Tuning a nanobody against an SCP2 domain protein

The target is an SCP2 sterol-binding domain-containing protein from Actinomycetota, and the binder is a nanobody. Every structure and outcome here is computed, not measured.

Target: MASAAEVERSIRSLMKKLADASPAPDSIPDRTILCVLPDLKTAYRVELKKAKLRGLRKAETNEVTDARITARSDDLIALIDGRLGVAYAFLTGKVKIDAPASDLMMLRKLF

Starting nanobody: QVQLQESGGGLVQPGGSLRLSCAASGTTIRRLKMGWYRQAPGKERELVASINILGNTDYAESVEGRFTISRDNVKNTLYLQMNSLKPEDTAMYYCRDVLTDSWGQGTQVTVSS

The predicted pose of the binder on its target:
Amino acid sequence: MASAAEVERSIRSLMKKLADASPAPDSIPDRTILCVLPDLKTAYRVELKKAKLRGLRKAETNEVTDARITARSDDLIALIDGRLGVAYAFLTGKVKIDAPASDLMMLRKLF
Amino acid sequence: QVQLQESGGGLVQPGGSLRLSCAASGTTIRRLKMGWYRQAPGKERELVASINILGNTDYAESVEGRFTISRDNVKNTLYLQMNSLKPEDTAMYYCRDVLTDSWGQGTQVTVSS
Repeated sequence: MASAAEVERSIRSLMKKLADASPAPDSIPDRTILCVLPDLKTAYRVELKKAKLRGLRKAETNEVTDARITARSDDLIALIDGRLGVAYAFLTGKVKIDAPASDLMMLRKLF
Repeated sequence: QVQLQESGGGLVQPGGSLRLSCAASGTTIRRLKMGWYRQAPGKERELVASINILGNTDYAESVEGRFTISRDNVKNTLYLQMNSLKPEDTAMYYCRDVLTDSWGQGTQVTVSS
């Protein structure tokens, strides 16, 4: 189990990696995303806009967003660091992704 | 639209090395999912190596430990370093931008005595 501070640092590192990648703004739809961490009993909200992540804040675990990602704190950090594969985590239940089917297909093309 | 051009193929002896390059144009510096694929005569095209939006890499089992995929964001170029080459590595090698499903025309690698 990781601390909230470790999770926040990891999410901010993801925000920076995506910003440095400079993906085409029109190729990725805008979304609000809730990242739920059951082991920490908390959630984080980020906004995906023009293919960049921004606006990281704590949120209630039931906040309504366009997409919802649920994972344990250690698993989320491992996913961001690349130590845990996205497909493996999805198939084994280490991450739950509630999002439109088109978004899931796009995730496969990026990760 | 992404345009991709491979280079660096050639004839090499078993045990040798080659470095393939894939120059990308028509877009900004790319850090999205890209990959190297190969197709030997009479076989289906197969994934050799991929690098995702975060820079994490994945390799086919047959090349793990021998090949290294990398990306130079300044030159907007994808690389495949191929070491300890074997006759079984003989194929046409293609680079791909996964998001746009864009392919290069390929570069031939031939490993023969």

Numbering runs sequentially along each chain, without an antibody scheme. In the starting model, the nanobody's CDR1 reaches target Asp20, Ala21 and Pro23, while its Lys33 lies along target residues 108 to 111. CDR2 covers a largely hydrophobic patch including target Leu14, Leu18, Leu110 and Phe111, and CDR3 leans on target Lys109. Mutations are always in the nanobody, and each variant is built on and compared with the incumbent, the best design so far.

1. Is Val98Tyr worth synthesizing for tighter predicted binding? Val98, in CDR3, rests against target Lys109. Result: likely yes; predicted binding improves, and this becomes the incumbent. Tyr98 keeps that contact, although neighbouring Leu99 loses its own. An aromatic ring may offer the long lysine side chain a broader surface than valine does.

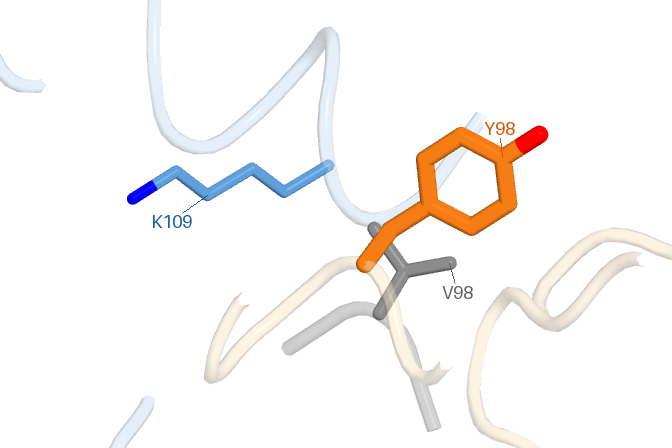
Val98Tyr beside target Lys109, with the old side chain gray, the new one orange and target residues blue. Here and below, any dashes link polar atoms that lie close in one sampled model; the text follows the consensus of the predictions, so the two can differ.

2. Are Arg30Leu, Leu54Ser and Tyr98Trp tolerated together without loss of predicted affinity? Arg30 in CDR1 hydrogen-bonds to target Ser22, Leu54 in CDR2 touches target Leu14, Lys17 and Phe111, and Tyr98 meets target Lys109. Result: no, predicted affinity falls sharply. No reliable binding arrangement emerges. Losing a hydrogen bond, removing hydrophobic surface or enlarging the ring could each be responsible.

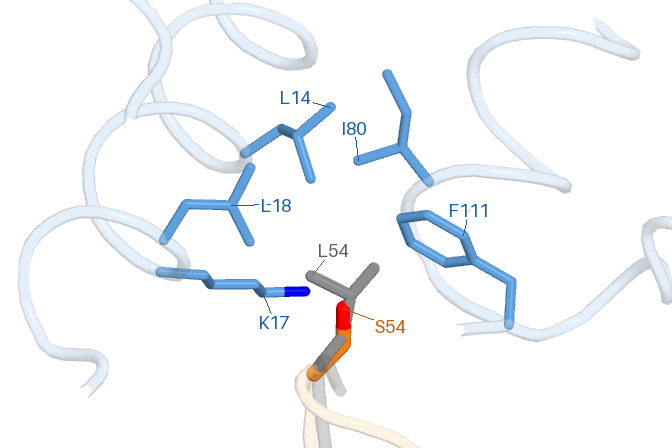
Leu54Ser laid onto the earlier pose, near target Leu14, Lys17 and Phe111.

3. What happens to predicted binding with Leu54Phe alone? Leu54 sits among target Leu14, Lys17 and Phe111. Result: it gets much weaker. The complex can no longer be modelled with confidence. Both side chains are hydrophobic, so shape is the likelier problem: a rigid ring may not fit this space.

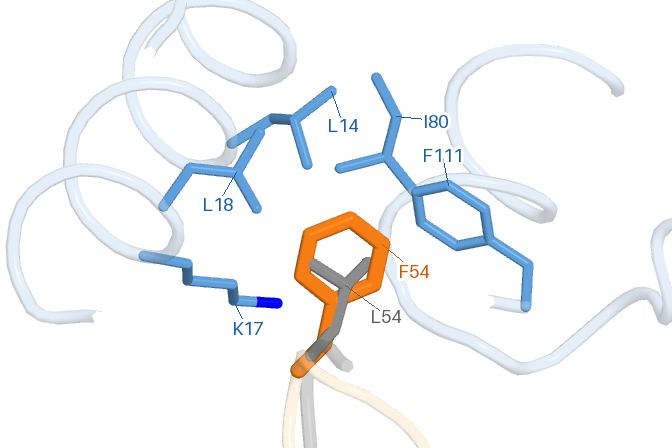
Leu54Phe laid onto the earlier pose, near target Leu14, Lys17 and Phe111.

4. How do Lys33Arg, Leu54Val and Asn56Tyr alter recognition of the target? Lys33 hydrogen-bonds to the backbone of target Arg108 and touches residues 109 to 111. Leu54 sits as before, and Asn56 in CDR2 touches target Gly82. Result: predicted recognition improves, and all three mutations carry forward. Arg33 keeps lysine's contacts and also lies against Arg108, despite their like charges. Val54 trades Leu14 and Lys17 for Ile80 and Gly82, while Tyr56 spreads across the target loop from Gly82 to Gly85. Nanobody Asn52 gains a hydrogen bond to the backbone of target Phe111, and Leu99 leaves target Met106. Broader loop coverage plausibly helps, but the credit cannot be divided here.

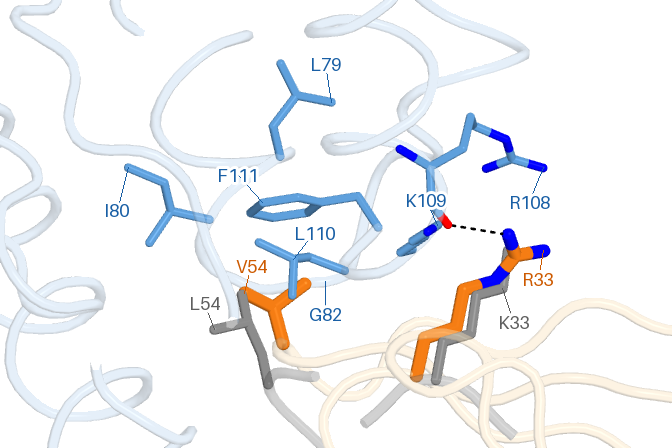
Leu54Val and Lys33Arg, with target Ile80, Gly82 and Arg108 through Phe111.

5. Is the Arg30Tyr, Val54Ile and Tyr98Asp variant worth making for tighter predicted binding? Arg30 now only grazes target Asp20 and Ala21, Val54 meets target Ile80, Gly82 and Phe111, and Tyr98 rests on target Lys109. Result: no, it is predicted to bind far worse. Its placement becomes uncertain, so contacts cannot identify a culprit. Putting a negative charge where it might pair with Lys109 does not rescue this combination.

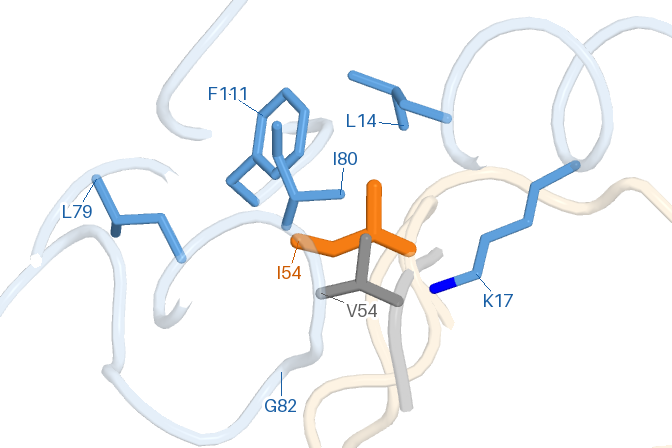
Val54Ile near target Ile80, Gly82 and Phe111.

6. Is Tyr56Leu tolerated without loss of predicted affinity? Tyr56 covers target Gly82, Arg83, Leu84 and Gly85. Result: no, much of the predicted affinity is lost. Leu56 reaches only Gly82, and the nanobody shifts. Asn52 loses its hydrogen bond, Val54 leaves target Ile80, and Arg33 no longer lies against target Arg108. Tyrosine's broad ring probably helps seat the surrounding interface.

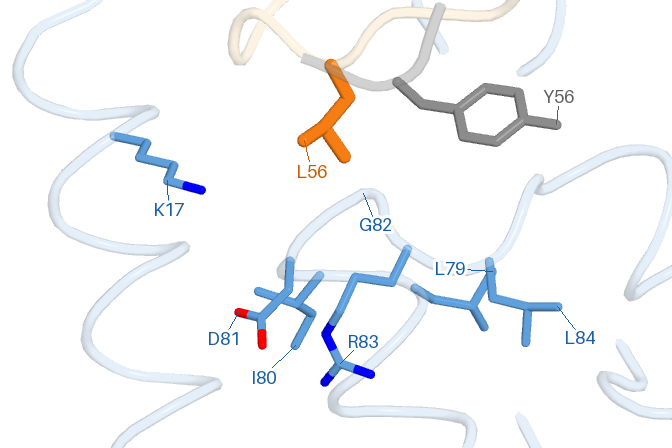
Tyr56Leu beside target Gly82, Arg83 and Leu84.

7. What happens to predicted binding if we go with Arg33Ala, Val54Leu and Tyr98Asn? Arg33 runs along target residues 108 to 111, Val54 touches target Ile80, Gly82 and Phe111, and Tyr98 touches target Lys109. Result: it weakens greatly. Ala33 reaches only Leu110, Leu54 turns to Leu14 and Leu18 while keeping Phe111, and Asn98 hydrogen-bonds to the Lys109 backbone. The pose moves, Asn52 loses its hydrogen bond, and Tyr56 slips off target Leu84 and Gly85. These losses seem to outweigh the new bond, though no single mutation can be blamed.

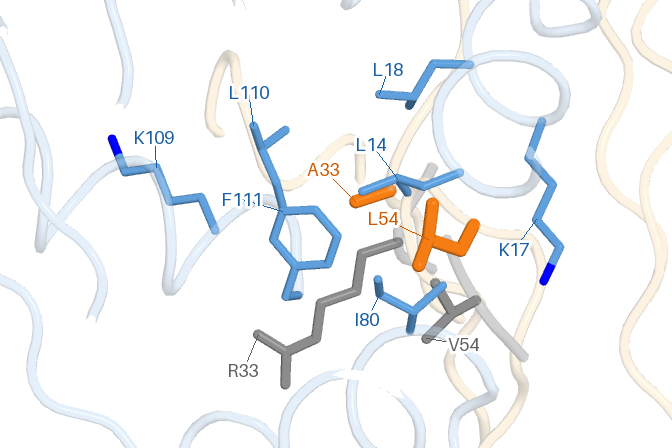
Val54Leu and Arg33Ala, with target Leu14, Leu18, Leu110 and Phe111.

8. How do Arg31Tyr and Arg33Met change recognition? Arg31 in CDR1 just brushes target Ala21, while Arg33 hydrogen-bonds to the backbone of target Arg108 and lies along residues 108 to 111. Result: predicted recognition worsens. Tyr31 finds target Lys17, and Leu99 finds target Pro25. Met33 keeps residues 109 to 111 but loses Arg108. Methionine avoids the charge repulsion but cannot donate that hydrogen bond, a possible cost, although Tyr31 may also contribute.

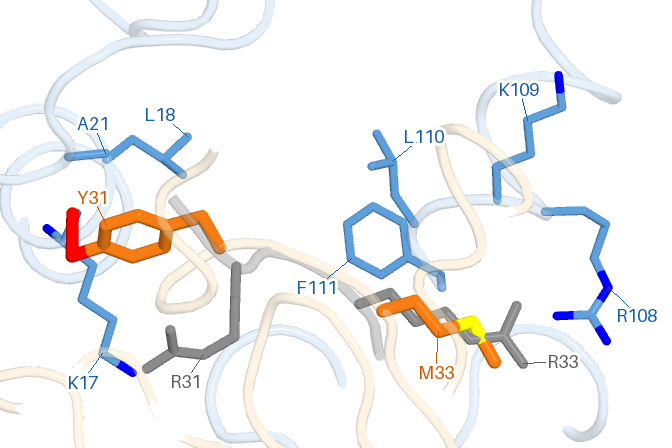
Arg33Met and Arg31Tyr, with target Lys17, Ala21 and Arg108 through Phe111.

9. Is Leu99Asp worth synthesizing if the goal is tighter predicted binding? In the incumbent, CDR3's Leu99 nestles against target Ser27 and Lys109. Result: no, it is expected to bind much worse. Asp99 does form hydrogen bonds, with target Ser27, Lys109 and the Ala24 backbone, so the new contacts alone do not explain the drop. Perhaps they fail to repay the cost of stripping water from a carboxylate and giving up leucine's nonpolar surface.

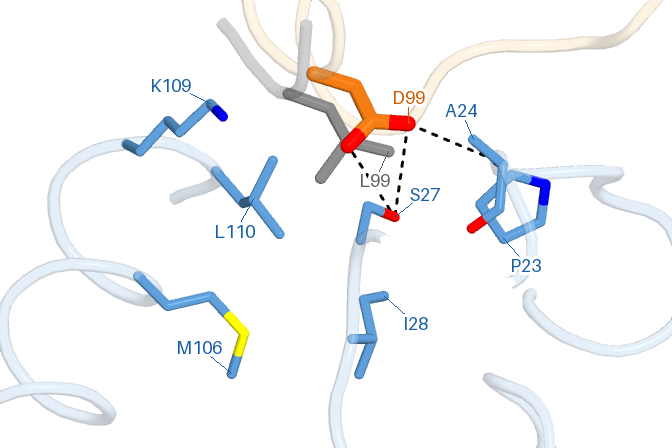
Leu99Asp near target Ala24, Ser27 and Lys109.

10. Is Asn52Ile tolerated with predicted affinity intact? Asn52 in CDR2 touches target Phe111 and hydrogen-bonds to its backbone. Result: no, predicted affinity drops steeply. The model finds no convincing way to seat the nanobody. Isoleucine's side chain cannot hydrogen-bond, and its branching may crowd a spot that suits a small amide.

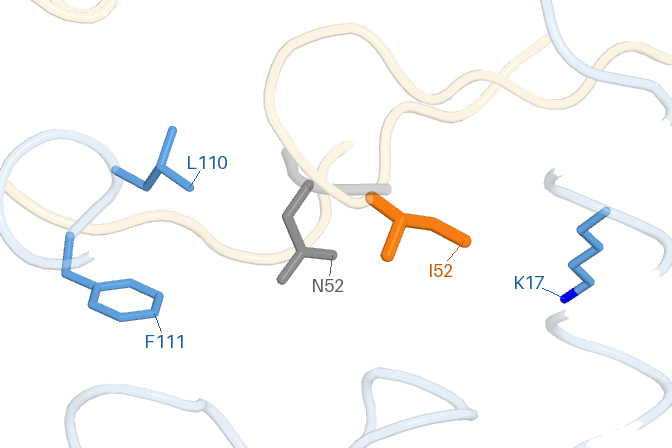
Asn52Ile near target Leu110 and Phe111.

11. What happens to predicted binding with Arg33Leu? Arg33 stretches along target Arg108 to Phe111, hydrogen-bonding to the Arg108 backbone. Result: it becomes far weaker. No dependable pose remains. This site probably prefers the reach and polar tip of lysine or arginine, which would also fit the setbacks in the alanine and methionine variants.

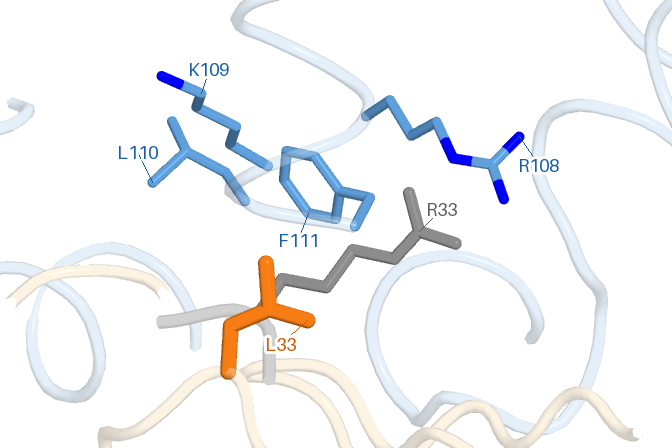
Arg33Leu beside target Arg108, Lys109, Leu110 and Phe111.

12. How does Tyr56Arg alter the way the nanobody recognises its target? Tyr56 lies across target Gly82 to Gly85. Result: predicted recognition worsens. Arg56 hydrogen-bonds to the Gly82 backbone and keeps Leu84 and Gly85, but loses Arg83. Val54 also leaves target Gly82 and Phe111, and Arg33 stops resting against target Arg108, while Leu99 gains target Met106. A flexible chain seems able to span the loop without supporting its neighbours as well as tyrosine does.

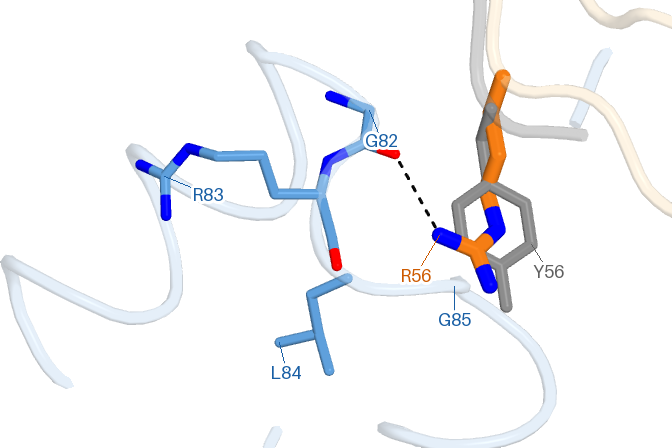
Tyr56Arg against target Gly82, Arg83, Leu84 and Gly85.

13. Is Tyr56Phe worth making for tighter predicted binding? The mutation removes only the hydroxyl from the ring covering target Gly82 to Gly85. Result: no, predicted binding is worse. Phe56 touches the same residues, though Arg33 no longer rests against target Arg108. The hydroxyl appears to matter, but the contacts do not show why.

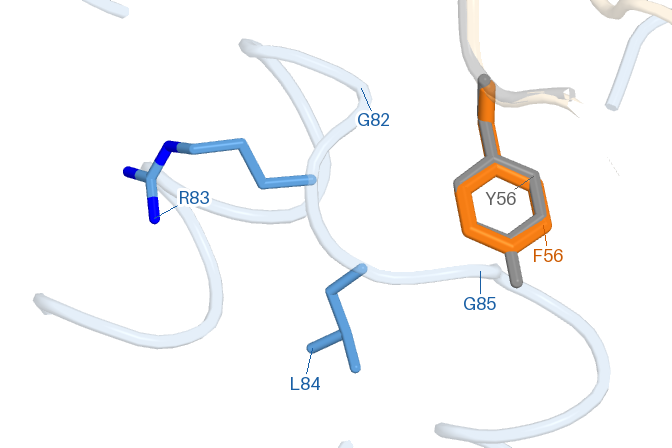
Tyr56Phe against target Gly82, Arg83, Leu84 and Gly85.

14. Are Arg30Pro, Arg31Ser and Tyr56Leu tolerated without loss of predicted affinity? Arg30 skims target Asp20 and Ala21, Arg31 skims Ala21, and Tyr56 covers target Gly82 to Gly85. Result: no, the predicted loss is large. The nanobody has no well-defined placement. Tyr56Leu was already very costly alone, so this says little about the CDR1 mutations.

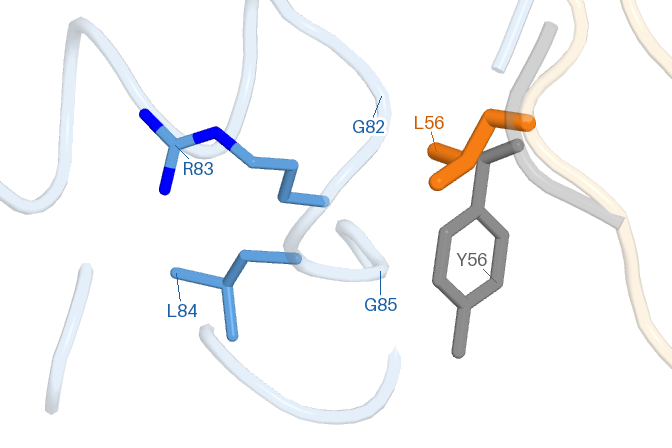
Tyr56Leu laid onto the earlier pose, beside target Gly82 through Gly85.

15. What happens to predicted binding if we go with Arg31Ala and Leu32Thr? In CDR1, Arg31 hardly reaches target Ala21, while Leu32 sits against target Ala21 and Leu110. Result: it improves, and both mutations join the incumbent. Ala31 only grazes Leu110, and Thr32 grazes Lys109 and Leu110. Nearby, Arg30 hydrogen-bonds to the backbone of target Lys17, Arg33 forms a backbone-to-backbone hydrogen bond with target Lys109, and Leu99 meets target Leu110. Arg33 gives up its packing against Arg108 and Lys109, and nanobody Ile53 leaves target Leu18. The smaller pair may let CDR1 settle closer to the target's backbone.

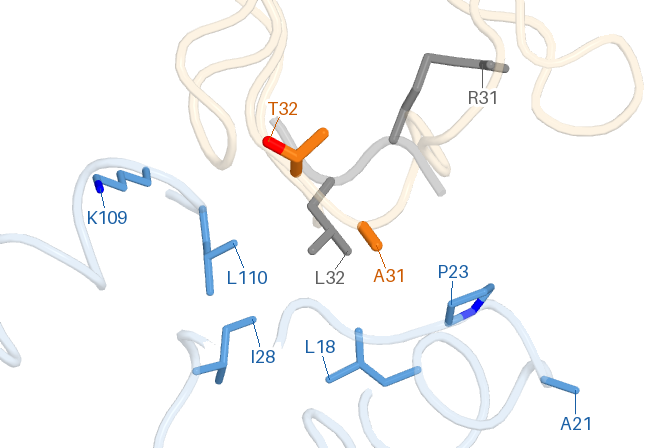
Leu32Thr and Arg31Ala, with target Ala21, Lys109 and Leu110.

16. How does Asp58Glu alter recognition? Asp58, in CDR2, has no consistent contact with the target. Result: predicted recognition improves, and the mutation is kept. Glu58 forms a salt bridge with target Arg108, probably because the extra methylene brings its charge within reach. Arg33 rests against Arg108 again, Thr32 hydrogen-bonds to the backbone of target Lys109, and Arg30 moves its hydrogen bond from target Lys17 to the Asp20 backbone.

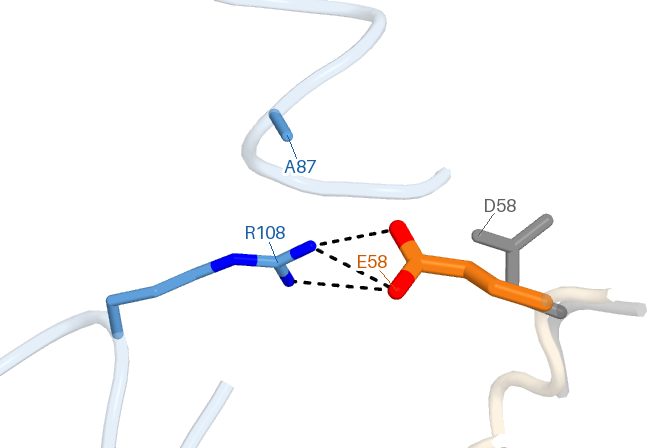
Asp58Glu with target Arg108 and Ala87.

The best design overall carries Arg31Ala, Leu32Thr, Lys33Arg, Leu54Val, Asn56Tyr, Asp58Glu and Val98Tyr. It is predicted to bind far better than the starting nanobody, with a confidently modelled interface.

Final nanobody: QVQLQESGGGLVQPGGSLRLSCAASGTTIRATRMGWYRQAPGKERELVASINIVGYTEYAESVEGRFTISRDNVKNTLYLQMNSLKPEDTAMYYCRDYLTDSWGQGTQVTVSS

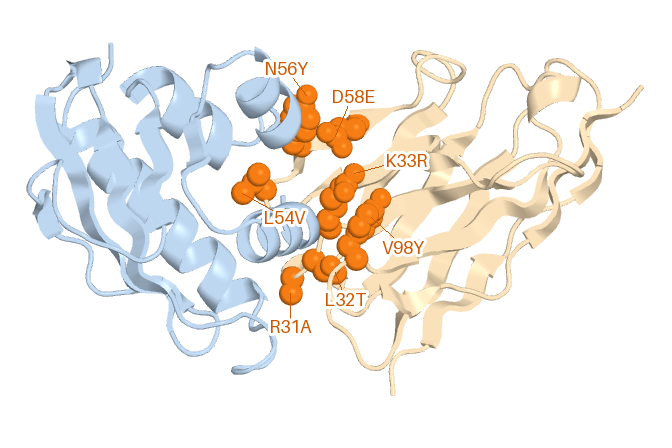
The final complex, with the target pale blue, the nanobody pale orange and the changed side chains as orange spheres.

What does this target want? The predictions favor a binder that grips target residues 108 to 111 through both packing and backbone hydrogen bonds. On the nanobody, that means a long, basic side chain at 33, a small amide at 52, and hydrophobic Ile53, which was never varied. Tyr98 suits target Lys109, nonpolar Leu99 suits Leu110, and Glu58 has the length to pair with Arg108.

At the target's Ile80 to Gly85 stretch, the predictions favor tyrosine at nanobody position 56 over phenylalanine, arginine and especially leucine. Compact Val54 and small residues at 31 and 32 also feature, though they succeed only in combinations. The changes to avoid are a bulky ring at 54, branched hydrophobic residues at 33 or 52, and aspartate at 99, even though it adds hydrogen bonds.